The target is a phage tail protein from Weissella, possibly a single domain of it.

Target sequence: MNIVVKQLRTNPFEIKKSTKNLKKTYRMQLAMATIQDVADDESLDGVSVLKRQMELQDTIVNYTVDMLGLSEKETDKLEELEFDEVVDISLYISMRVTGMSDKEIEESRAEEDKGLDQAQPSK

Starting binder sequence: SVNIYLVRLLRMYARLFRNRGLNDEEVTEALRELIEILKENGVSDKSIKEALSYMAGKEFEVKDDMSNKELAEVLLKIVKARQ

The two are predicted to dock like this:
């Protein structure tokens, strides 16, 4: 399948929905899903929590590099983006690999932008 | 605090399953299995309930004693209400 990441280049990246790429996608999604439980683990000291958070950042970047097959120059571009943008790129790739269309992803983002999840901000 | 990545993933999978011709019972079972897999891989029950509570706002109640099936039912209700 073809994925466009305008921040990196104008031409599409080609990604196969192979079992190997699905497994990489699931591993990255699990790392994201567990980060709060790692950060809240009372048995870890503050340095260990920071180390786990840095490991998630590396996991997200490495997933994006590996899935898109980025060149060294494209990797440098990725690493110069704001990290929130890298997260959005990685999630977009993961959603496409798991089978969501661009239309489905846009609809999901539009619902988030309406602020429905902000009715009761935490803290 | 709420894991916003978990929120986005739960919403994503719920919409994915609904858009694949599954009826509500089939979507609920797929979501229950997803929740089970997440917990087997280190996501706490607390994190899932916090994520669902964030999504639910004031419209739906997420109770501390809910089973994975009940959590899946709540997630489906939330996603249906927002489409």
């Amino acid at each position: 399948m073809n994925i466009v990441v305008k921040q990196l280049r104008t031409n599409p990246f080609e990604i196969k929905k192979s079992t190997k790429n699905l497994k990489k996608t699931y591993r990255m999604q699990l790392a994201m899903a567990t980060i709060q439980d790692v950060a809240d683990d009372e048995s870890l000291d503050g340095v260990s929590v920071l180390k786990r958070q840095m490991e998630l950042q590396d996991t997200i970047v490495n997933y994006t590099v590996d899935m898109l097959g980025l060149s060294e120059k494209e990797t440098d571009k990725l690493e110069e983006l704001e990290f929130d943008e890298v997260v959005d790129i990685s999630l977009y790739i993961s959603m496409r690999v798991t089978g969501m269309s661009d239309k489905e992803i846009e609809e999901s983002r539009a619902e988030e932008d309406k602020g429905l999840d902000q009715a009761q901000p935490s803290k | 605090s709420v894991n916003i990545y978990l929120v986005r993933l739960l919403r994503m999978y719920a919409r994915l399953f609904r858009n694949r011709g599954l009826n509500d019972e089939e979507v609920t079972e797929a979501l229950r299995e997803l929740i089970e897999i997440l917990k087997e891989n280190g996501v706490s029950d607390k994190s899932i309930k916090e994520a669902l509570s964030y999504m639910a706002g004031k419209e739906f109640e997420v109770k501390d004693d809910m089973s994975n099936k009940e959590l899946a039912e709540v997630l489906l209700k939330i996603v249906k209400a927002r489409q």

Nothing here is measured in a laboratory: structures and outcomes alike are computed predictions.

## Design 1: R20N and S47L

Owing to R20N and S47L, the predicted complex weakens greatly relative to the starting design, the first incumbent. Binder Arg20, in a loop, forms a salt bridge with target Glu104 and a hydrogen bond to the Gly99 backbone, while Ser47 in helix 3 hydrogen-bonds to target Asp37. Asparagine lacks the charge and leucine the hydroxyl, which may explain why no reliable binding arrangement emerges.

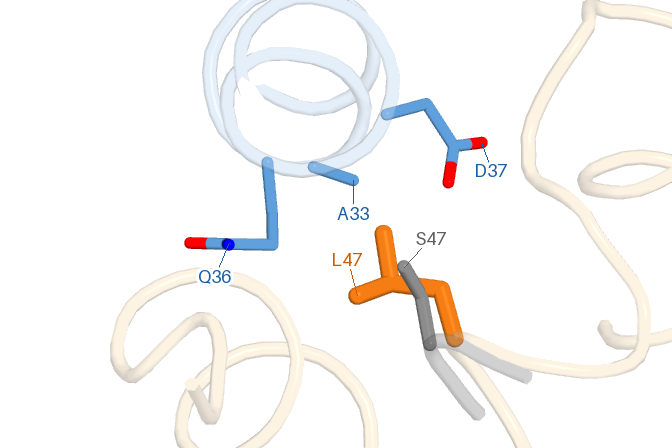
S47L near target Ala33, Gln36 and Asp37, with the old side chain gray, the new one orange and target residues blue. In every panel, a dashed line is a polar contact in that particular model; only those that persist from model to model count as bonds in the text.

## Design 2: L9D, M12L, R15G and S44T

The binder bearing these mutations is predicted to underperform the incumbent badly, and it cannot be docked with confidence. In the incumbent's helix 1, Leu9 rests on target Gln29, Met12 on Met95 and Met100, and Arg15 pairs with Glu111. Binder loop residue Ser44 hydrogen-bonds to target Asp37. Burying an aspartate and loosening the helix with glycine are both plausible costs.

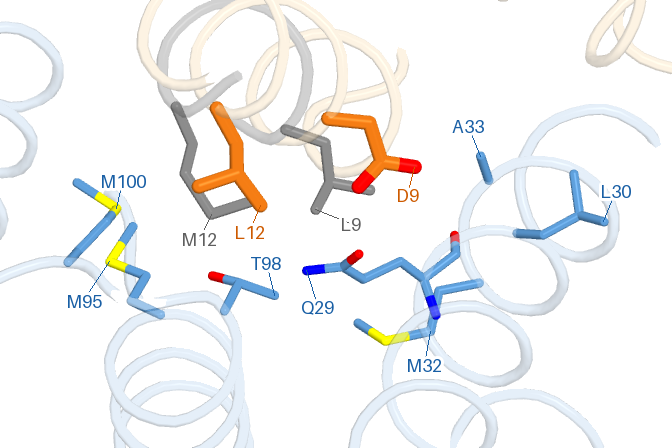
M12L and L9D near target Gln29, Ala33, Met95 and Met100.

## Design 3: R11L, Y13W, L16P and N19L

With these helix 1 mutations, the binder likely ranks far below the incumbent. Trp13 preserves the hydrogen bond to target Gln29, but Leu11 gives up salt bridges to target Glu112 and Asp117. Pro16 leaves target Met100, and Leu19 touches target Glu104 without hydrogen bonding. Binder Arg20 also loses its partners, perhaps because proline distorts the helix before it.

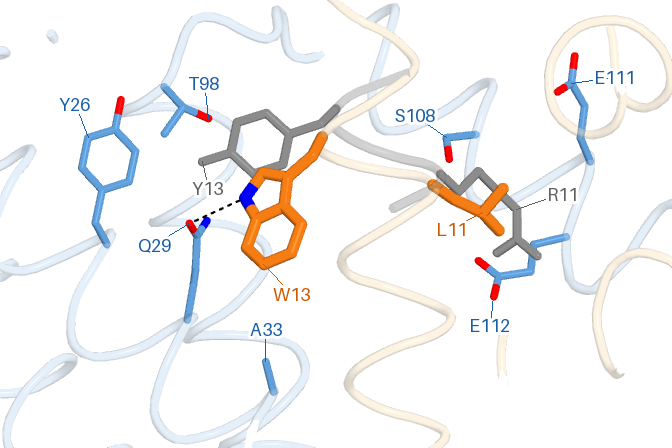
Y13W and R11L near target Gln29, Glu111 and Glu112.

## Design 4: I37Y and Y54E

Per the model, binding after I37Y and Y54E moves upward, and this design becomes the incumbent. In binder helix 2, Ile37 has no stable contact, whereas the longer Tyr37 reaches target Leu30. In helix 3, Glu54 abandons the packing and backbone hydrogen bond that Tyr54 makes with target Asp117. Covering a hydrophobic leucine may outweigh that loss, although neither mutation is tested alone.

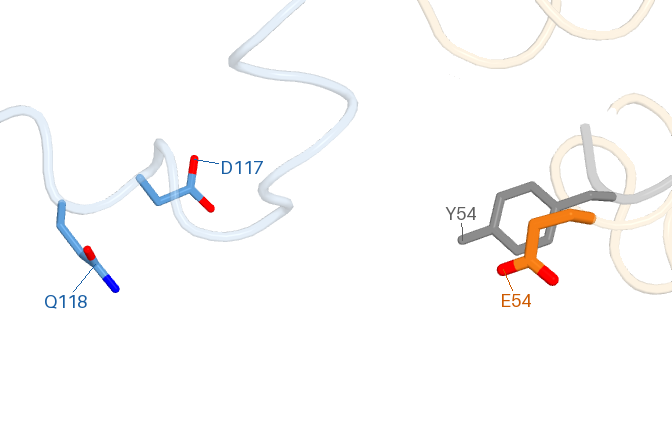
Y54E near target Asp117 and Gln118.

## Design 5: L9Y and Y13E

Basically, L9Y and Y13E push predicted binding sharply downward, leaving the binder without a dependable placement. The incumbent's Leu9 and Tyr13 both lie against target Gln29, and Tyr13 hydrogen-bonds to it. A ring at position 9 may crowd this patch, while glutamate at 13 trades a broad packing surface for a charge.

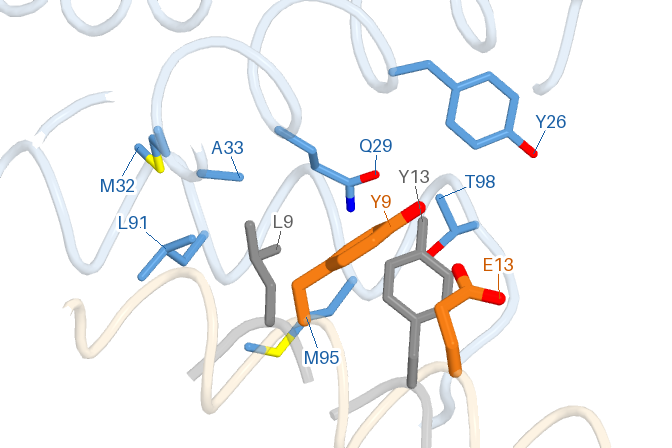
L9Y and Y13E near target Tyr26, Gln29 and Met95.

## Design 6: Y13F

Owing to Y13F, the modelled complex weakens greatly. Binder Phe13 loses both the hydrogen bond and the packing with target Gln29, and settles against Thr98 instead. Only a hydroxyl is removed, which suggests that this group holds the ring in place. Trp13 keeps the bond in design 3, but its companion mutations obscure whether it is an adequate substitute.

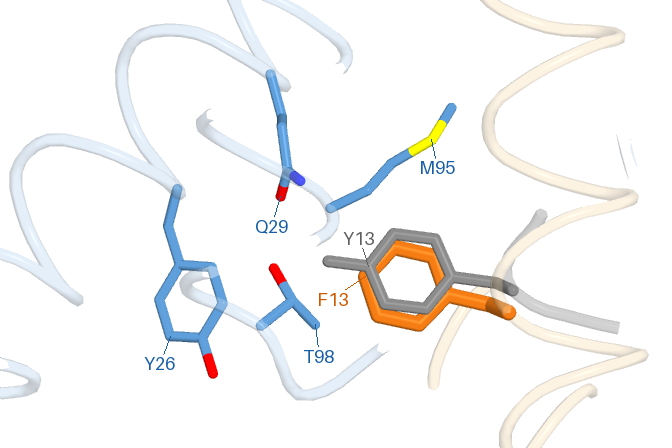
Y13F near target Gln29, Met95 and Thr98.

## Design 7: R82Q

The binder bearing R82Q is predicted to underperform the incumbent. Near the end of binder helix 4, arginine and glutamine alike only graze target Glu111. Weaker attraction to this acidic region is possible, but the contacts do not explain the decline.

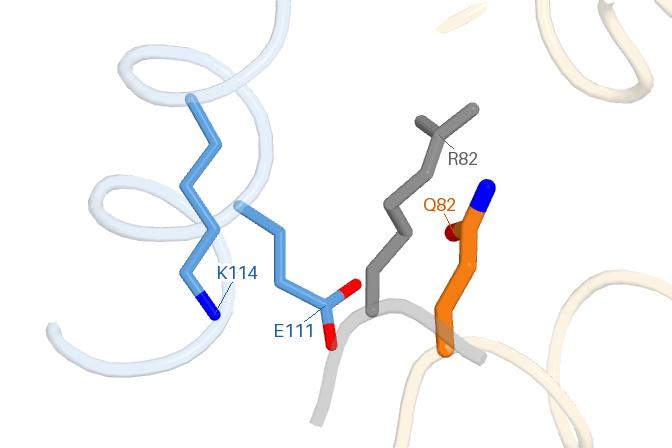
R82Q near target Glu111 and Lys114.

## Design 8: L6F and M12L

With L6F and M12L, the binder likely ranks below the incumbent. In helix 1, Phe6 presses on target Ala33, which Leu6 only brushes, and Leu12 adds target Leu91, Met100 and Ser108 to the Met95 contact. Elsewhere, polar contacts shift, and binder Ser47 loses its hydrogen bond to target Asp37. The bulkier ring or branched leucine may unseat the binder despite the added packing.

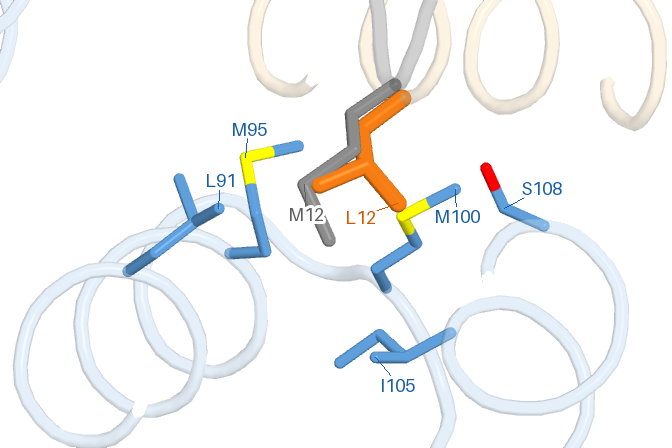
M12L near target Leu91, Met95, Met100 and Ser108.

## Design 9: N3S, L6F, M12K and Y37E

Per the model, binding after these mutations moves steeply downward, and no trustworthy complex forms. The incumbent's loop residue Asn3 hydrogen-bonds to the backbone of target Met32 and Ala33, which serine may be too short to reach. Phe6 again adds bulk. Lys12 and Glu37 put charges where the binder meets target Met95 and Leu30, probably a poor match for these hydrophobic residues.

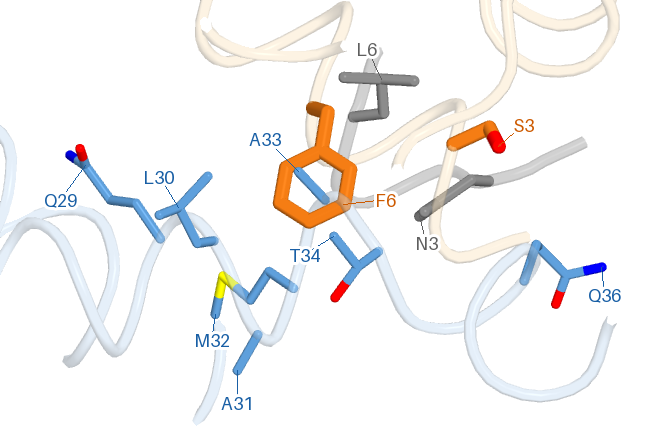
N3S and L6F, laid onto the earlier design's pose, near target Met32, Ala33 and Gln36.

## Design 10: R11I and R15M

Basically, R11I and R15M push predicted binding downward. Binder Ile11 still lies against target Glu112, and Met15 rests on target Glu107 and Ser108, but the salt bridges to Glu112 and Glu111 disappear. Hydrophobic side chains at both positions probably leave this acidic stretch short of polar partners.

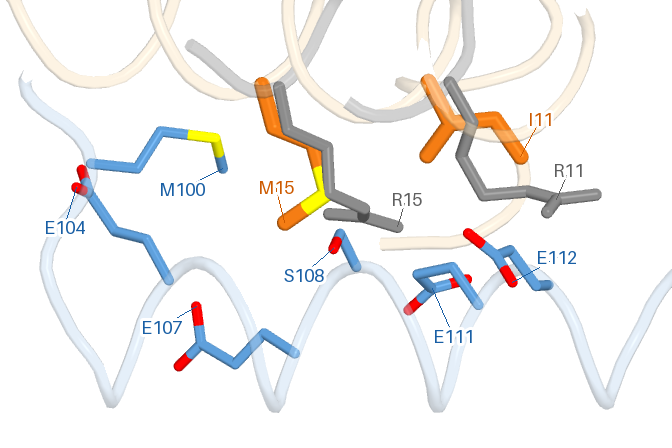
R15M and R11I near target Glu107, Ser108, Glu111 and Glu112.

## Design 11: R32K

Owing to R32K, the predicted complex changes little, and the incumbent stays. Neither side chain at this position in binder helix 2 holds a contact with the target. A swap that conserves charge away from the interface has little to disturb.

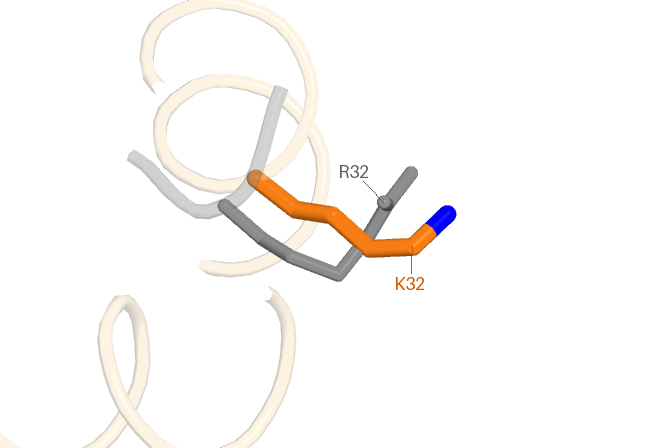
R32K, with no target residue close enough to be drawn.

## Design 12: I4P, R15N, R18M and R82Q

The binder bearing these mutations is predicted to outperform the incumbent, and replaces it. Binder Asn15 exchanges the salt bridge with target Glu111 for hydrogen bonds to Ser108 and Glu111, while Arg11 loses its bridge to target Glu112. Helix 1 positions 4 and 18 stay off the target, though proline may suit the helix's first turn. Gln82, unfavorable alone in design 7, only skims the target. No single mutation can take the credit.

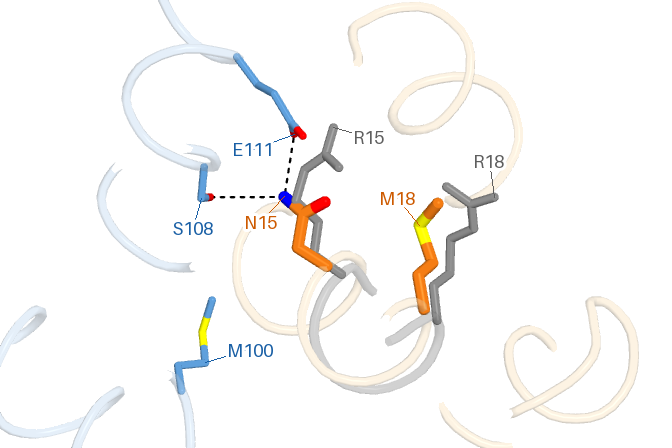
R15N and R18M near target Met100, Ser108 and Glu111.

## Design 13: L34Y

With L34Y, the binder likely ranks above the incumbent, and the mutation is carried forward. Neither residue at this helix 2 position contacts the target steadily. Elsewhere, binder Tyr5 gains packing on target Leu56, and Asn15 loses its bond to target Ser108. The effect is presumably indirect, perhaps through a small change in how the binder's helices sit.

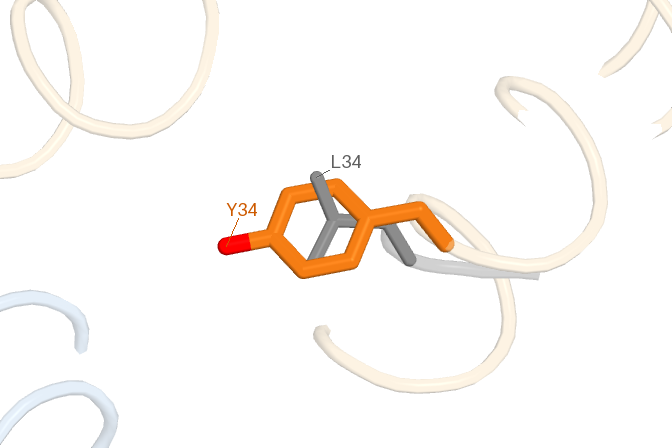
L34Y, with no target residue close enough to be drawn.

## Design 14: N15R

Per the model, binding after N15R moves neither up nor down appreciably, so the incumbent keeps Asn15. The restored arginine packs on target Ser108 and forms a salt bridge with Glu111 in place of a hydrogen bond. Either polar partner seems to serve, suggesting that R15N alone does not account for the gain in design 12.

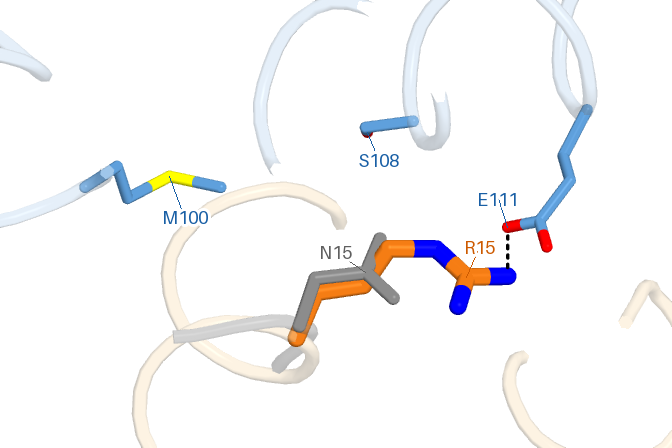
N15R near target Met100, Ser108 and Glu111.

## Design 15: N19Q

Basically, N19Q pushes predicted binding downward. At the end of binder helix 1, the longer Gln19 leans on target Glu104, which Asn19 now scarcely reaches. Binder Asn15 meanwhile loses its hydrogen bond to target Glu111, so the new contact may come at the expense of a more useful one.

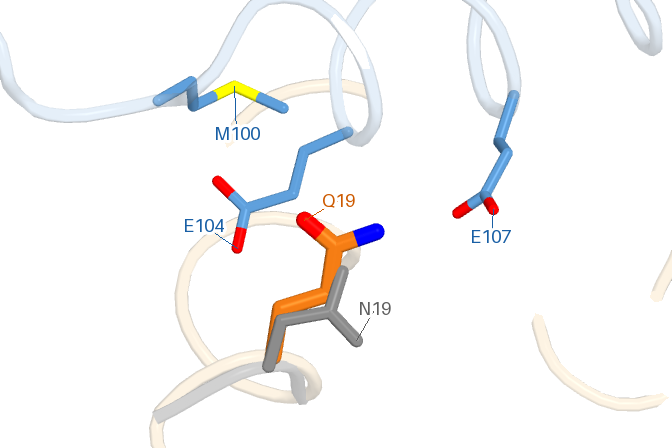
N19Q near target Met100, Glu104 and Glu107.

## Design 16: Y13P and L16Y

Owing to Y13P and L16Y, the predicted complex weakens greatly. Binder Tyr16 adds target Gly99 to the Met100 contact, but Pro13 forfeits the hydrogen bond to target Gln29 and the packing on Gln29 and Met95. Proline probably also kinks helix 1, although the two mutations cannot be judged separately.

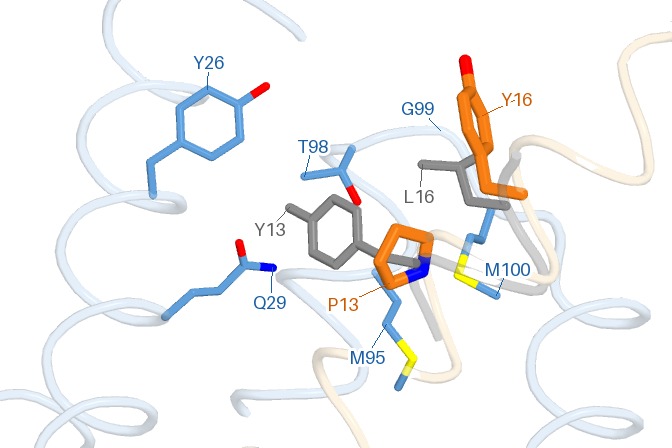
L16Y and Y13P near target Gln29, Met95, Gly99 and Met100.

## What the target wants

Design 13 is the overall best, with a confidently modelled interface and predicted binding far better than the start. It carries I4P, R15N, R18M, L34Y, I37Y, Y54E and R82Q.

Final sequence: SVNPYLVRLLRMYANLFMNRGLNDEEVTEALREYIEYLKENGVSDKSIKEALSEMAGKEFEVKDDMSNKELAEVLLKIVKAQQ

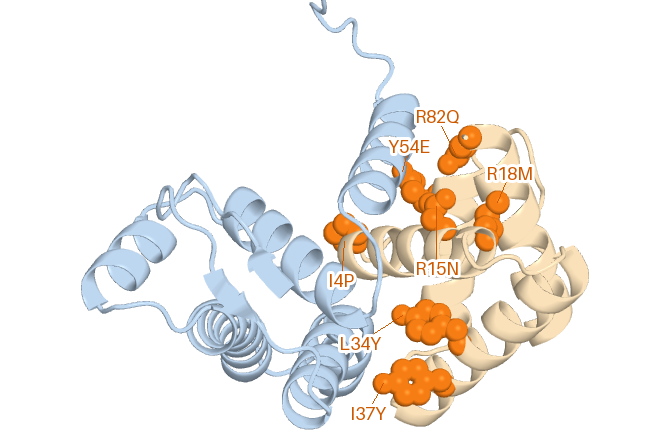
The final complex, with the target pale blue, the binder pale orange and side chains that differ from the start as orange spheres.

The predictions favor an unbroken helix 1 with a hydrophobic face. Binder Tyr5 covers target Met32, Ile35, Leu56 and Val87, while Leu9, Met12 and Leu16 meet target Ala33, Met95 and Met100. The clearest requirement is at position 13, where tyrosine both packs on and hydrogen-bonds to target Gln29. From helix 2, Tyr37 and Asn41 cover target Leu30.

Polar partners surround this core. Binder Arg8 and Arg11 pair with target Asp88, Glu111 and Glu112, and position 15 accepts asparagine or arginine beside Glu111. Binder Ser1 and Asn3 hydrogen-bond around target Gln36, and Ser44 and Ser47 to target Asp37.

The predictions disfavor phenylalanine at 13 and glutamine at 19. Less directly, because these mutations come in groups, they argue against mid-helix prolines, charges on the hydrophobic face and replacing both 11 and 15 with hydrophobic residues. Added contacts alone do not ensure better predicted binding, while a position off the interface, such as 34, can improve it.